The binder covered a largely hydrophobic surface on a MarR family transcriptional regulator from unclassified Candidatus Bathyarchaeota. This surface was formed by the target's C-terminal helix, a helix nearer its N-terminus and the adjoining loops, with a few charged and polar side chains among the nonpolar ones.

Target sequence: MHVIMTYGKDSFDRKLPEDFSLLCMLSNLGVTSRETALSSEEIAERIHLQTDSIARLITKLIDKGLVASIEVENIEKFYVTLDGVRRVLTLYS

The starting design, a helical minibinder of 74 residues: MPEYEEMVMKDKPGFVTFIRSVIKMIREDKSITKEEKKELKRELKKHAEILRKYAKEFKGSGILEELEEALKED

This is the structural model for those sequences.
């Protein structure tokens, strides 16, 4: 019996909210500076989430100051801020 | 925290990438303060413990040696 779990499908996952899970994934992609920033489309391709879900979660992370946006050649791109990096590092403790 | 360690083990190359990016921030990002560097180093020491716990799985990457070297710097 195989149970396939998606983020948010487990109604009582108390370990990480969806937006913090995305924060960890962006950190693991090295998306931690303006030079490594990715568009929402690039993020969706790398982590296999729908663009609508990426946009919603990124908005939450920007509101918390954990992700920032920049415009590169008329394309909006996103990266994990210093506060975001600190937040990921402190998940261990 | 078992779930964080599980996430680390699911994506070992991603974890290495993340730790390298933090090392780069400590070395090169002029906008972070001395106290912020100190906090980053303190948290990185905890991550070095994870790397030591699973040393066999990370041996080929060289990341533990890189991290320990970075933690010695001012």
């Amino acid at each position: 019996m195989h149970v396939i779990m998606t983020y948010g499908k487990d109604s009582f996952d108390r370990k990480l909210p969806e937006d913090f899970s995305l924060l960890c994934m962006l950190s693991n992609l090295g998306v931690t500076s303006r030079e490594t920033a990715l568009s929402s489309e690039e993020i969706a391709e790398r982590i296999h989430l729908q663009t609508d879900s990426i946009a919603r979660l990124i908005t939450k992370l920007i509101d918390k100051g954990l992700v920032a946006s920049i415009e590169v050649e008329n394309i909006e791109k996103f990266y994990v801020t210093l506060d975001g990096v600190r937040r990921v590092l402190t998940l261990y403790s | 925290m078992p779930e964080y360690e599980e996430m680390v083990m699911k994506d070992k190359p991603g974890f290495v990438t993340f730790i390298r990016s933090v090392i780069k921030m400590i070395r090169e990002d002029k906008s972070i303060t001395k106290e912020e560097k100190k906090e980053l180093k303190r948290e990185l020491k905890k991550h070095a413990e994870i790397l030591r716990k699973y040393a066999k799985e990370f041996k080929g990457s060289g990341i533990l040696e890189e991290l320990e070297e970075a933690l010695k710097e001012d």

All structures and effects described here were computed, from predicted complexes judged at their interface, and none was measured. Below, target residues are always identified as such, and all others belong to the binder.

The first mutant, F18Y, was predicted to bind much more weakly than the starting design. In helix 2, F18 lay against target S27, V85, V88 and L89. Tyrosine kept these neighbors, reached target Y92 and hydrogen-bonded to the backbone of target V85 and L89. Target Y92 also gained contact with H47 and lost it with I50. Burying a hydroxyl in so nonpolar a patch may have cost more than the new bonds repaid.

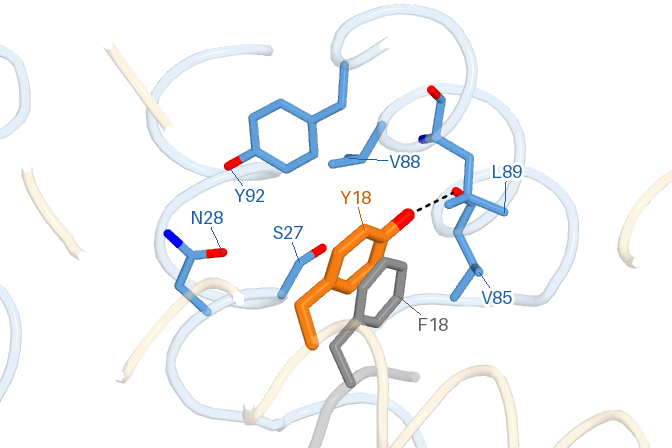
F18Y beside target S27, V85, V88, L89 and Y92, with the old side chain in gray, the new one in orange and target residues in blue. Here and below, any dashes link polar atoms that lie close in one sampled model; the text follows the consensus of the predictions, so the two can differ.

G14R with E36S was predicted to be strongly deleterious. G14 in helix 2 had grazed target N28, and E36 in helix 3 had rested on target L82. The mutant could not be placed reliably on the target, so there were no new contacts to interpret.

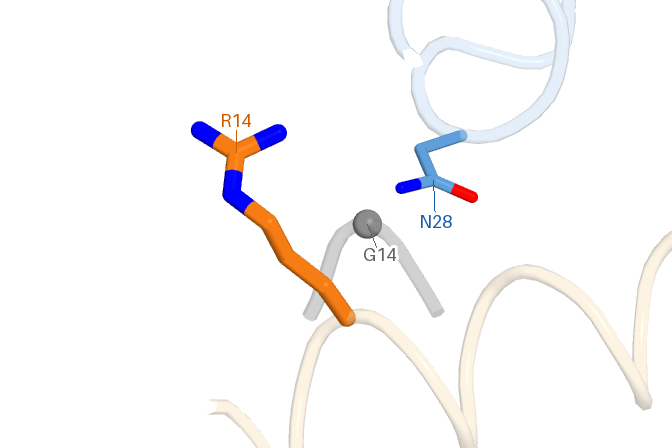
G14R near target N28.

With L40Y, the design was expected to be a much weaker binder. L40 in helix 3 had made a nonpolar contact with target L82. Tyrosine hydrogen-bonded to that residue's backbone and reached target R86 and L89, while E36 lost contact with target L82. The larger, more polar ring probably fitted this space poorly.

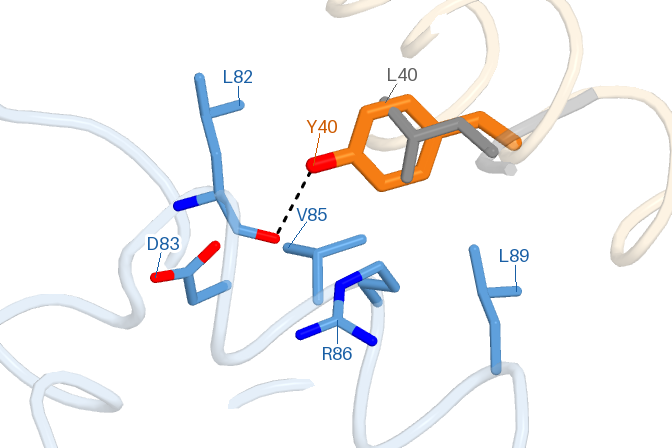
L40Y among target L82, V85, R86 and L89.

Combining D11Q and G14S was predicted to weaken binding greatly. Both D11, in the loop before helix 2, and G14 had only brushed target N28. No dependable model of the mutant complex emerged, and the effects of the two changes could not be separated.

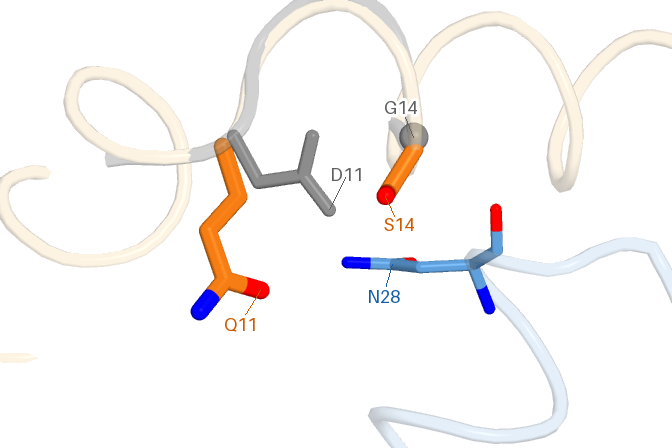
D11Q and G14S near target N28, with the mutant laid onto the earlier design's pose.

The change I50L was predicted to be beneficial. Either side chain at this helix 3 position lay against target Y92, but in the mutant H47 also met that ring and hydrogen-bonded to the backbone of target L89. Leucine branches farther from the backbone and suits helices better than isoleucine, which may have helped its neighbor settle. This mutant became the best design so far.

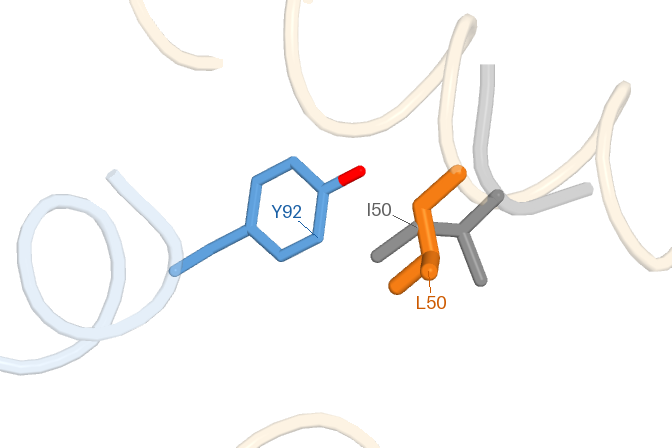
I50L beside target Y92.

On that background, E43D was predicted to be neutral. E43 in helix 3 had touched target L89 and T90, and the shorter aspartate kept only the former. A salt bridge between E36 and target R86 also disappeared. Neither loss seemed to matter much, and the change was not kept.

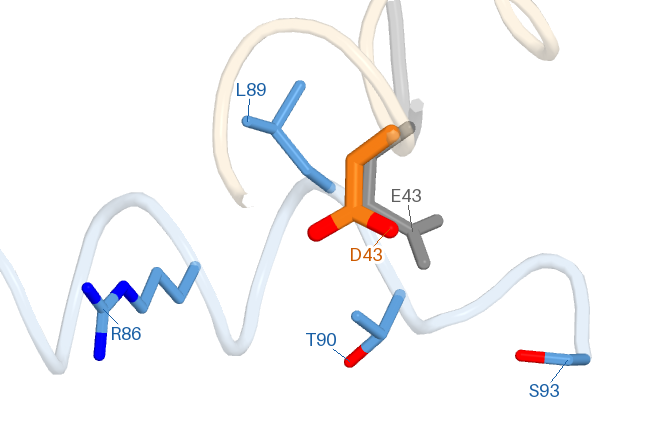
E43D with target R86, L89, T90 and S93.

The double mutant F18V and K46Q was expected to be a weaker binder than the best design so far. Valine touched target S27, N28 and L89 but no longer reached target V85 or V88. In helix 3, glutamine gave up the lysine's contact with target Y92 and its hydrogen bond to target S93. An underfilled hydrophobic patch, the missing bond or both could account for the result.

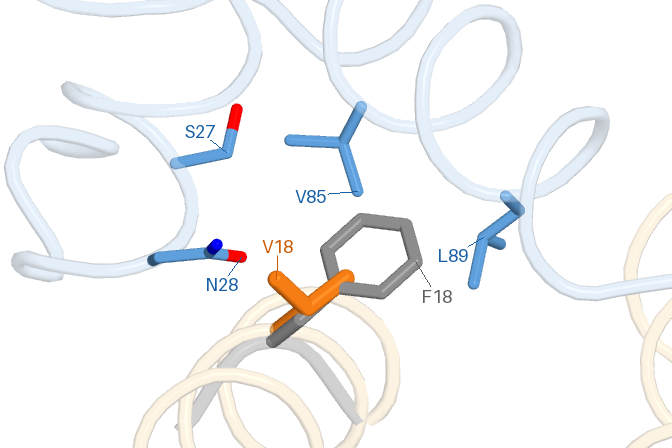
F18V among target S27, N28, V85 and L89, with the old binder laid onto the new pose.

A mutant carrying P2N and E3P was predicted to bind more tightly. P2 had made no lasting contact, and asparagine only skimmed target Y92. E3 had lain against target R14 and K15, whereas proline just grazed the latter. E5 gained a hydrogen bond to target Y92, while H47 lost its bond to target L89. These contacts explain little, but asparagine followed by proline often starts a helix well and may have steadied helix 1. Both changes were carried forward with I50L.

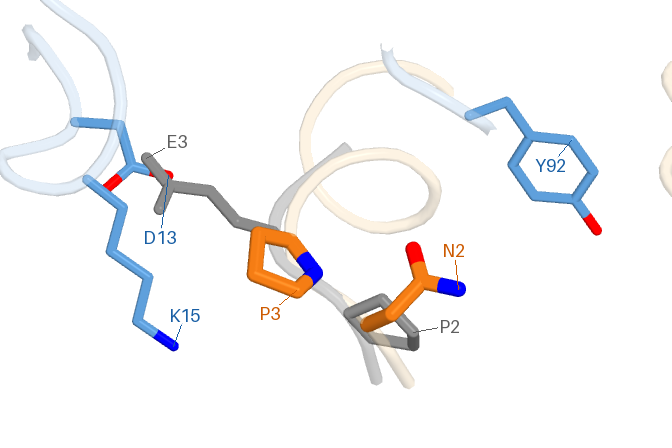
P2N and E3P near target D13, K15 and Y92, with the old binder laid onto the new pose.

Introduced into this new background, F18Y was predicted to be deleterious. Tyrosine retained the phenylalanine's contacts with target S27, V85, V88 and L89 and again hydrogen-bonded to the backbone of target V85. A hydroxyl must shed water to enter such a site, which may be why the added bond brought no advantage.

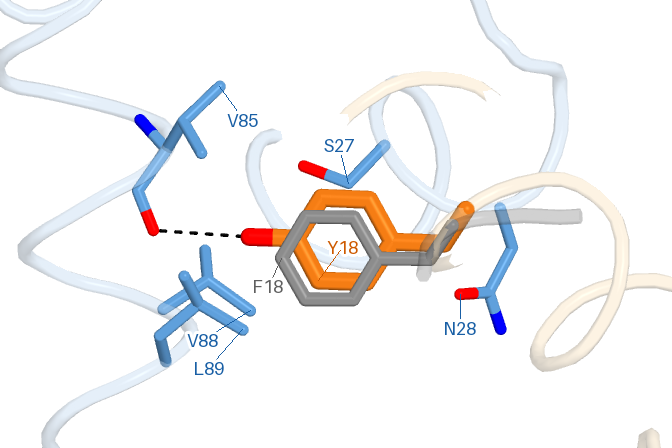
F18Y among target S27, V85, V88 and L89.

Together, P3G and Y4V were predicted to weaken binding. At the start of helix 1, glycine lost the light contact with target K15, while valine still met target L91 and Y92. V8, F15 and F18 gained contact with target Y92, but E5 no longer touched or hydrogen-bonded to it. A more flexible helix start or the missing aromatic ring may have been responsible.

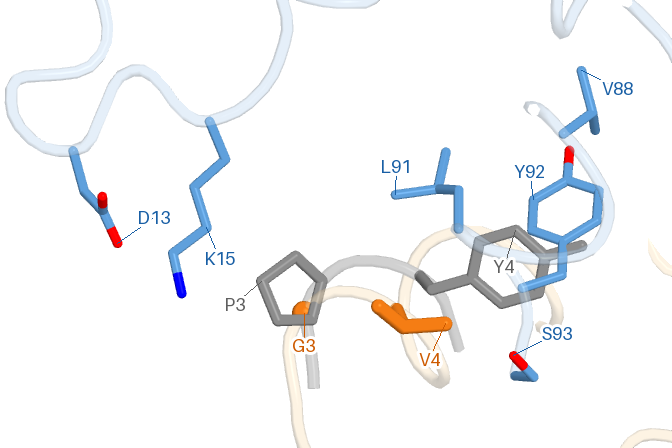
P3G and Y4V near target K15, L91 and Y92.

I32L was expected to leave binding about the same. In the loop between helices 2 and 3, either isomer rested on target L82, suggesting that the exact branching mattered little there. The hydrogen bond from E5 to target Y92 was lost without evident cost. Isoleucine was retained.

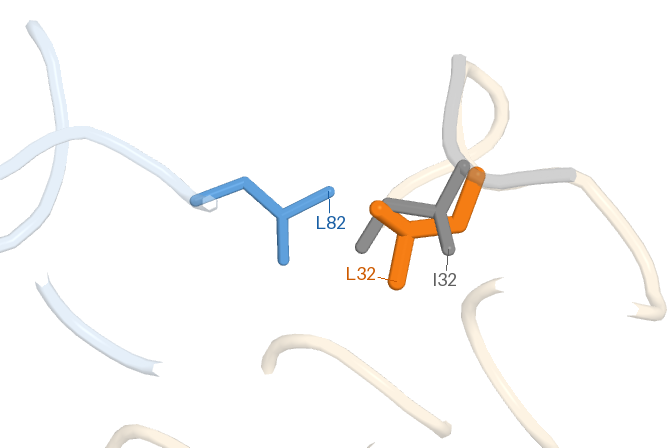
I32L beside target L82.

On its own, G14S gave a mutant predicted to bind much more weakly. Serine pressed against target N28, which glycine had only brushed. Glycine lets a helix approach its partner very closely, and even a small side chain may have crowded this spot. The same inference fits the earlier pairs containing G14R or G14S.

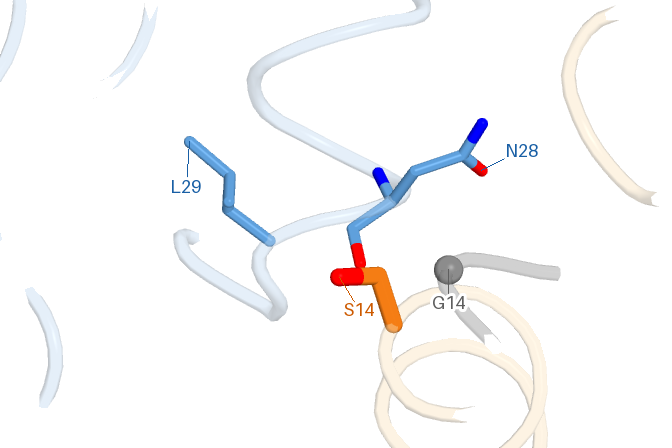
G14S beside target N28 and L29.

The pairing of Y4V with F15Y was predicted to be neutral. Valine kept contact with target Y92 and exchanged target L91 for target S93. In helix 2, F15 had skimmed target N28, whereas tyrosine lay on target Y92. M7 and V8 also met that ring as E5 left it, and D11 hydrogen-bonded to target N28. Gains and losses may have balanced, and neither change was kept.

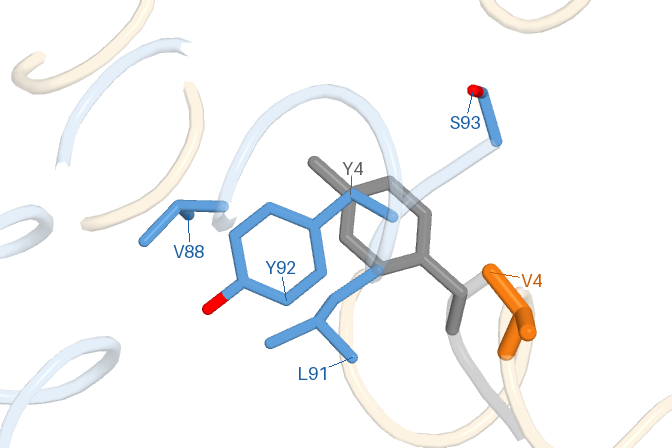
Y4V with target V88, L91, Y92 and S93.

E5Q with H47N was expected to make a stronger binder. E5 in helix 1 had hydrogen-bonded to target Y92, and glutamine now bonded to that residue's backbone. In helix 3, asparagine replaced the histidine's packing against target L89 and Y92 with a hydrogen bond to the backbone of target L89. N2 also bonded to the backbone of target L91, and P3 and Y4 reached target L16, although K46 and L50 left target Y92. Amides can donate hydrogen bonds to the free carbonyls at a helix end, a plausible benefit of either change. The pair was carried forward in the new best design so far.

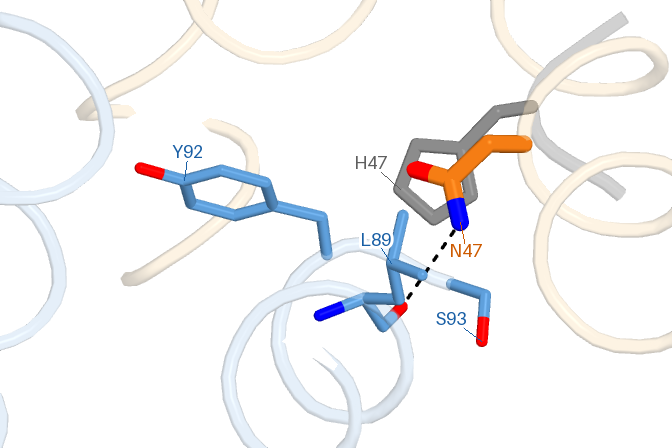
H47N beside target L89, Y92 and S93.

At the same positions, Q5M and N47D were predicted to be deleterious. Methionine only grazed target Y92, and aspartate made slight contact with target L89 and Y92. The backbone hydrogen bonds from these positions vanished, as did the one from N2. Neither methionine nor a charged aspartate can donate to a carbonyl, which supports the proposed role of the amides without showing which mattered more.

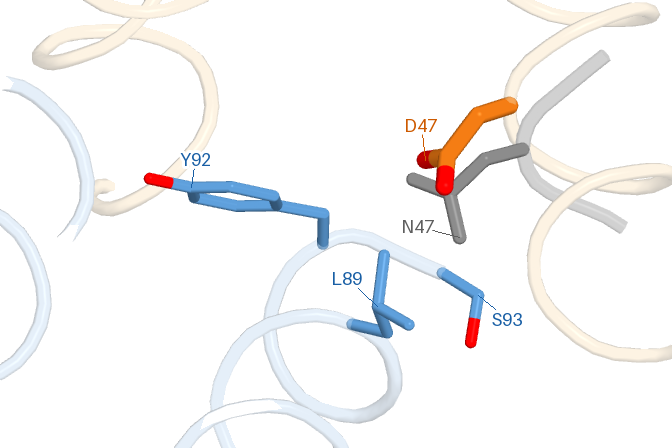
N47D beside target L89, Y92 and S93.

The mutant with Y4V and E36H was predicted to bind more weakly. By now Y4 spanned target L16, F20, C24, L91 and Y92, of which valine reached only L91 and Y92. N2 and Q5 also lost their bonds to the target backbone. Histidine rested on target L82 as glutamate had, so the contacts point toward position 4, although E36H could have contributed.

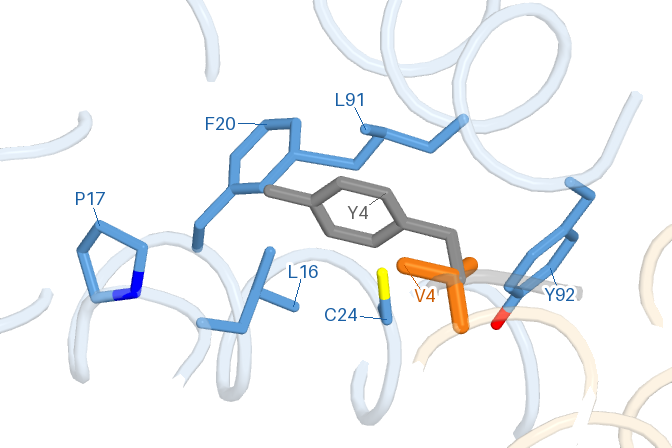
Y4V among target L16, F20, C24, L91 and Y92.

The changes E6D and D11E were predicted to be strongly deleterious. In helix 1, aspartate lost the salt bridge that E6 had made with target K15, while position 11 still just brushed target N28. The binder shifted on the target, with Y4 leaving target L16 and meeting target E18 and S21. Both changes preserved charge, so side-chain length probably mattered at one or both sites.

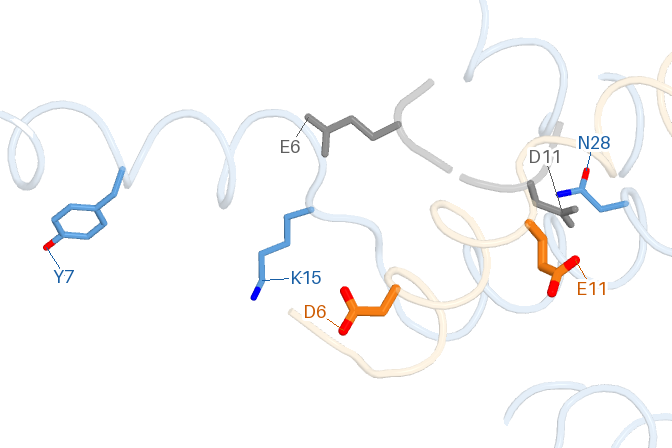
E6D and D11E with target Y7, K15 and N28.

For N2S with E43L, the predicted effect was neutral. Serine lost the asparagine's hydrogen bond to the backbone of target L91. Leucine gave up the glutamate's bond to target T90 but lay against target R86 and L89, and E39 lost its salt bridge with target R86. Added nonpolar contact, including M7 against target M25, may have offset the polar losses. Neither change was kept.

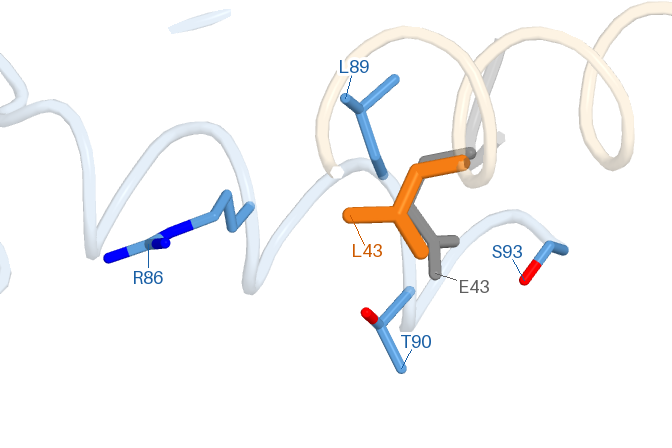
E43L with target R86, L89, T90 and S93.

The best design overall carried P2N, E3P, E5Q, H47N and I50L. It was predicted to bind much more tightly than the starting design, and its interface was modelled with confidence.

Final sequence: MNPYQEMVMKDKPGFVTFIRSVIKMIREDKSITKEEKKELKRELKKNAELLRKYAKEFKGSGILEELEEALKED

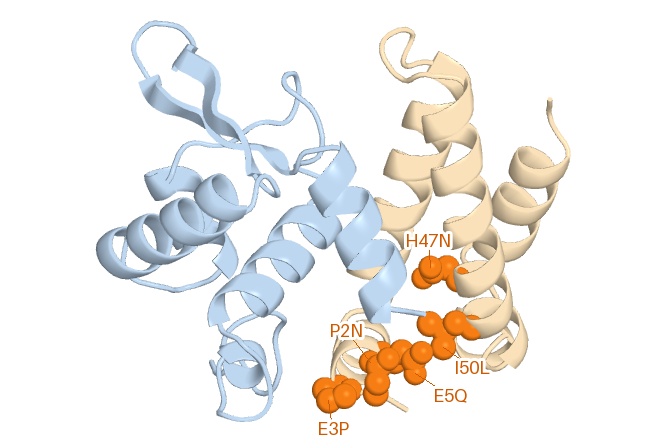
The final complex, with the target in pale blue, the binder in pale orange and the side chains that differ from the start as orange spheres.

Against this target, the predictions favored a closely fitted hydrophobic center. Phenylalanine at position 18 covered target S27, V85, V88, L89 and Y92, while M25 met target V85 and L40 met target L82. Glycine at position 14 appeared to leave room for target N28. In helix 1, the large ring of Y4 bridged both target helices, M7 lay against target L16 and C24, and E6 had the reach to pair with target K15.

Around this center, the favored designs offered amides at positions 2, 5 and 47 to the backbone at the end of the target's C-terminal helix, with proline at position 3, although these residues arrived in pairs and their separate contributions remained uncertain. Leucine was preferred to isoleucine at position 50, and positions 32 and 43 tolerated the replacements tried. The predictions argued against tyrosine at position 18 or 40 and against adding a side chain at position 14. Less directly, through paired changes, they also argued against shortening F18, Y4 or E6, or replacing Q5 and N47 with side chains that cannot donate a hydrogen bond.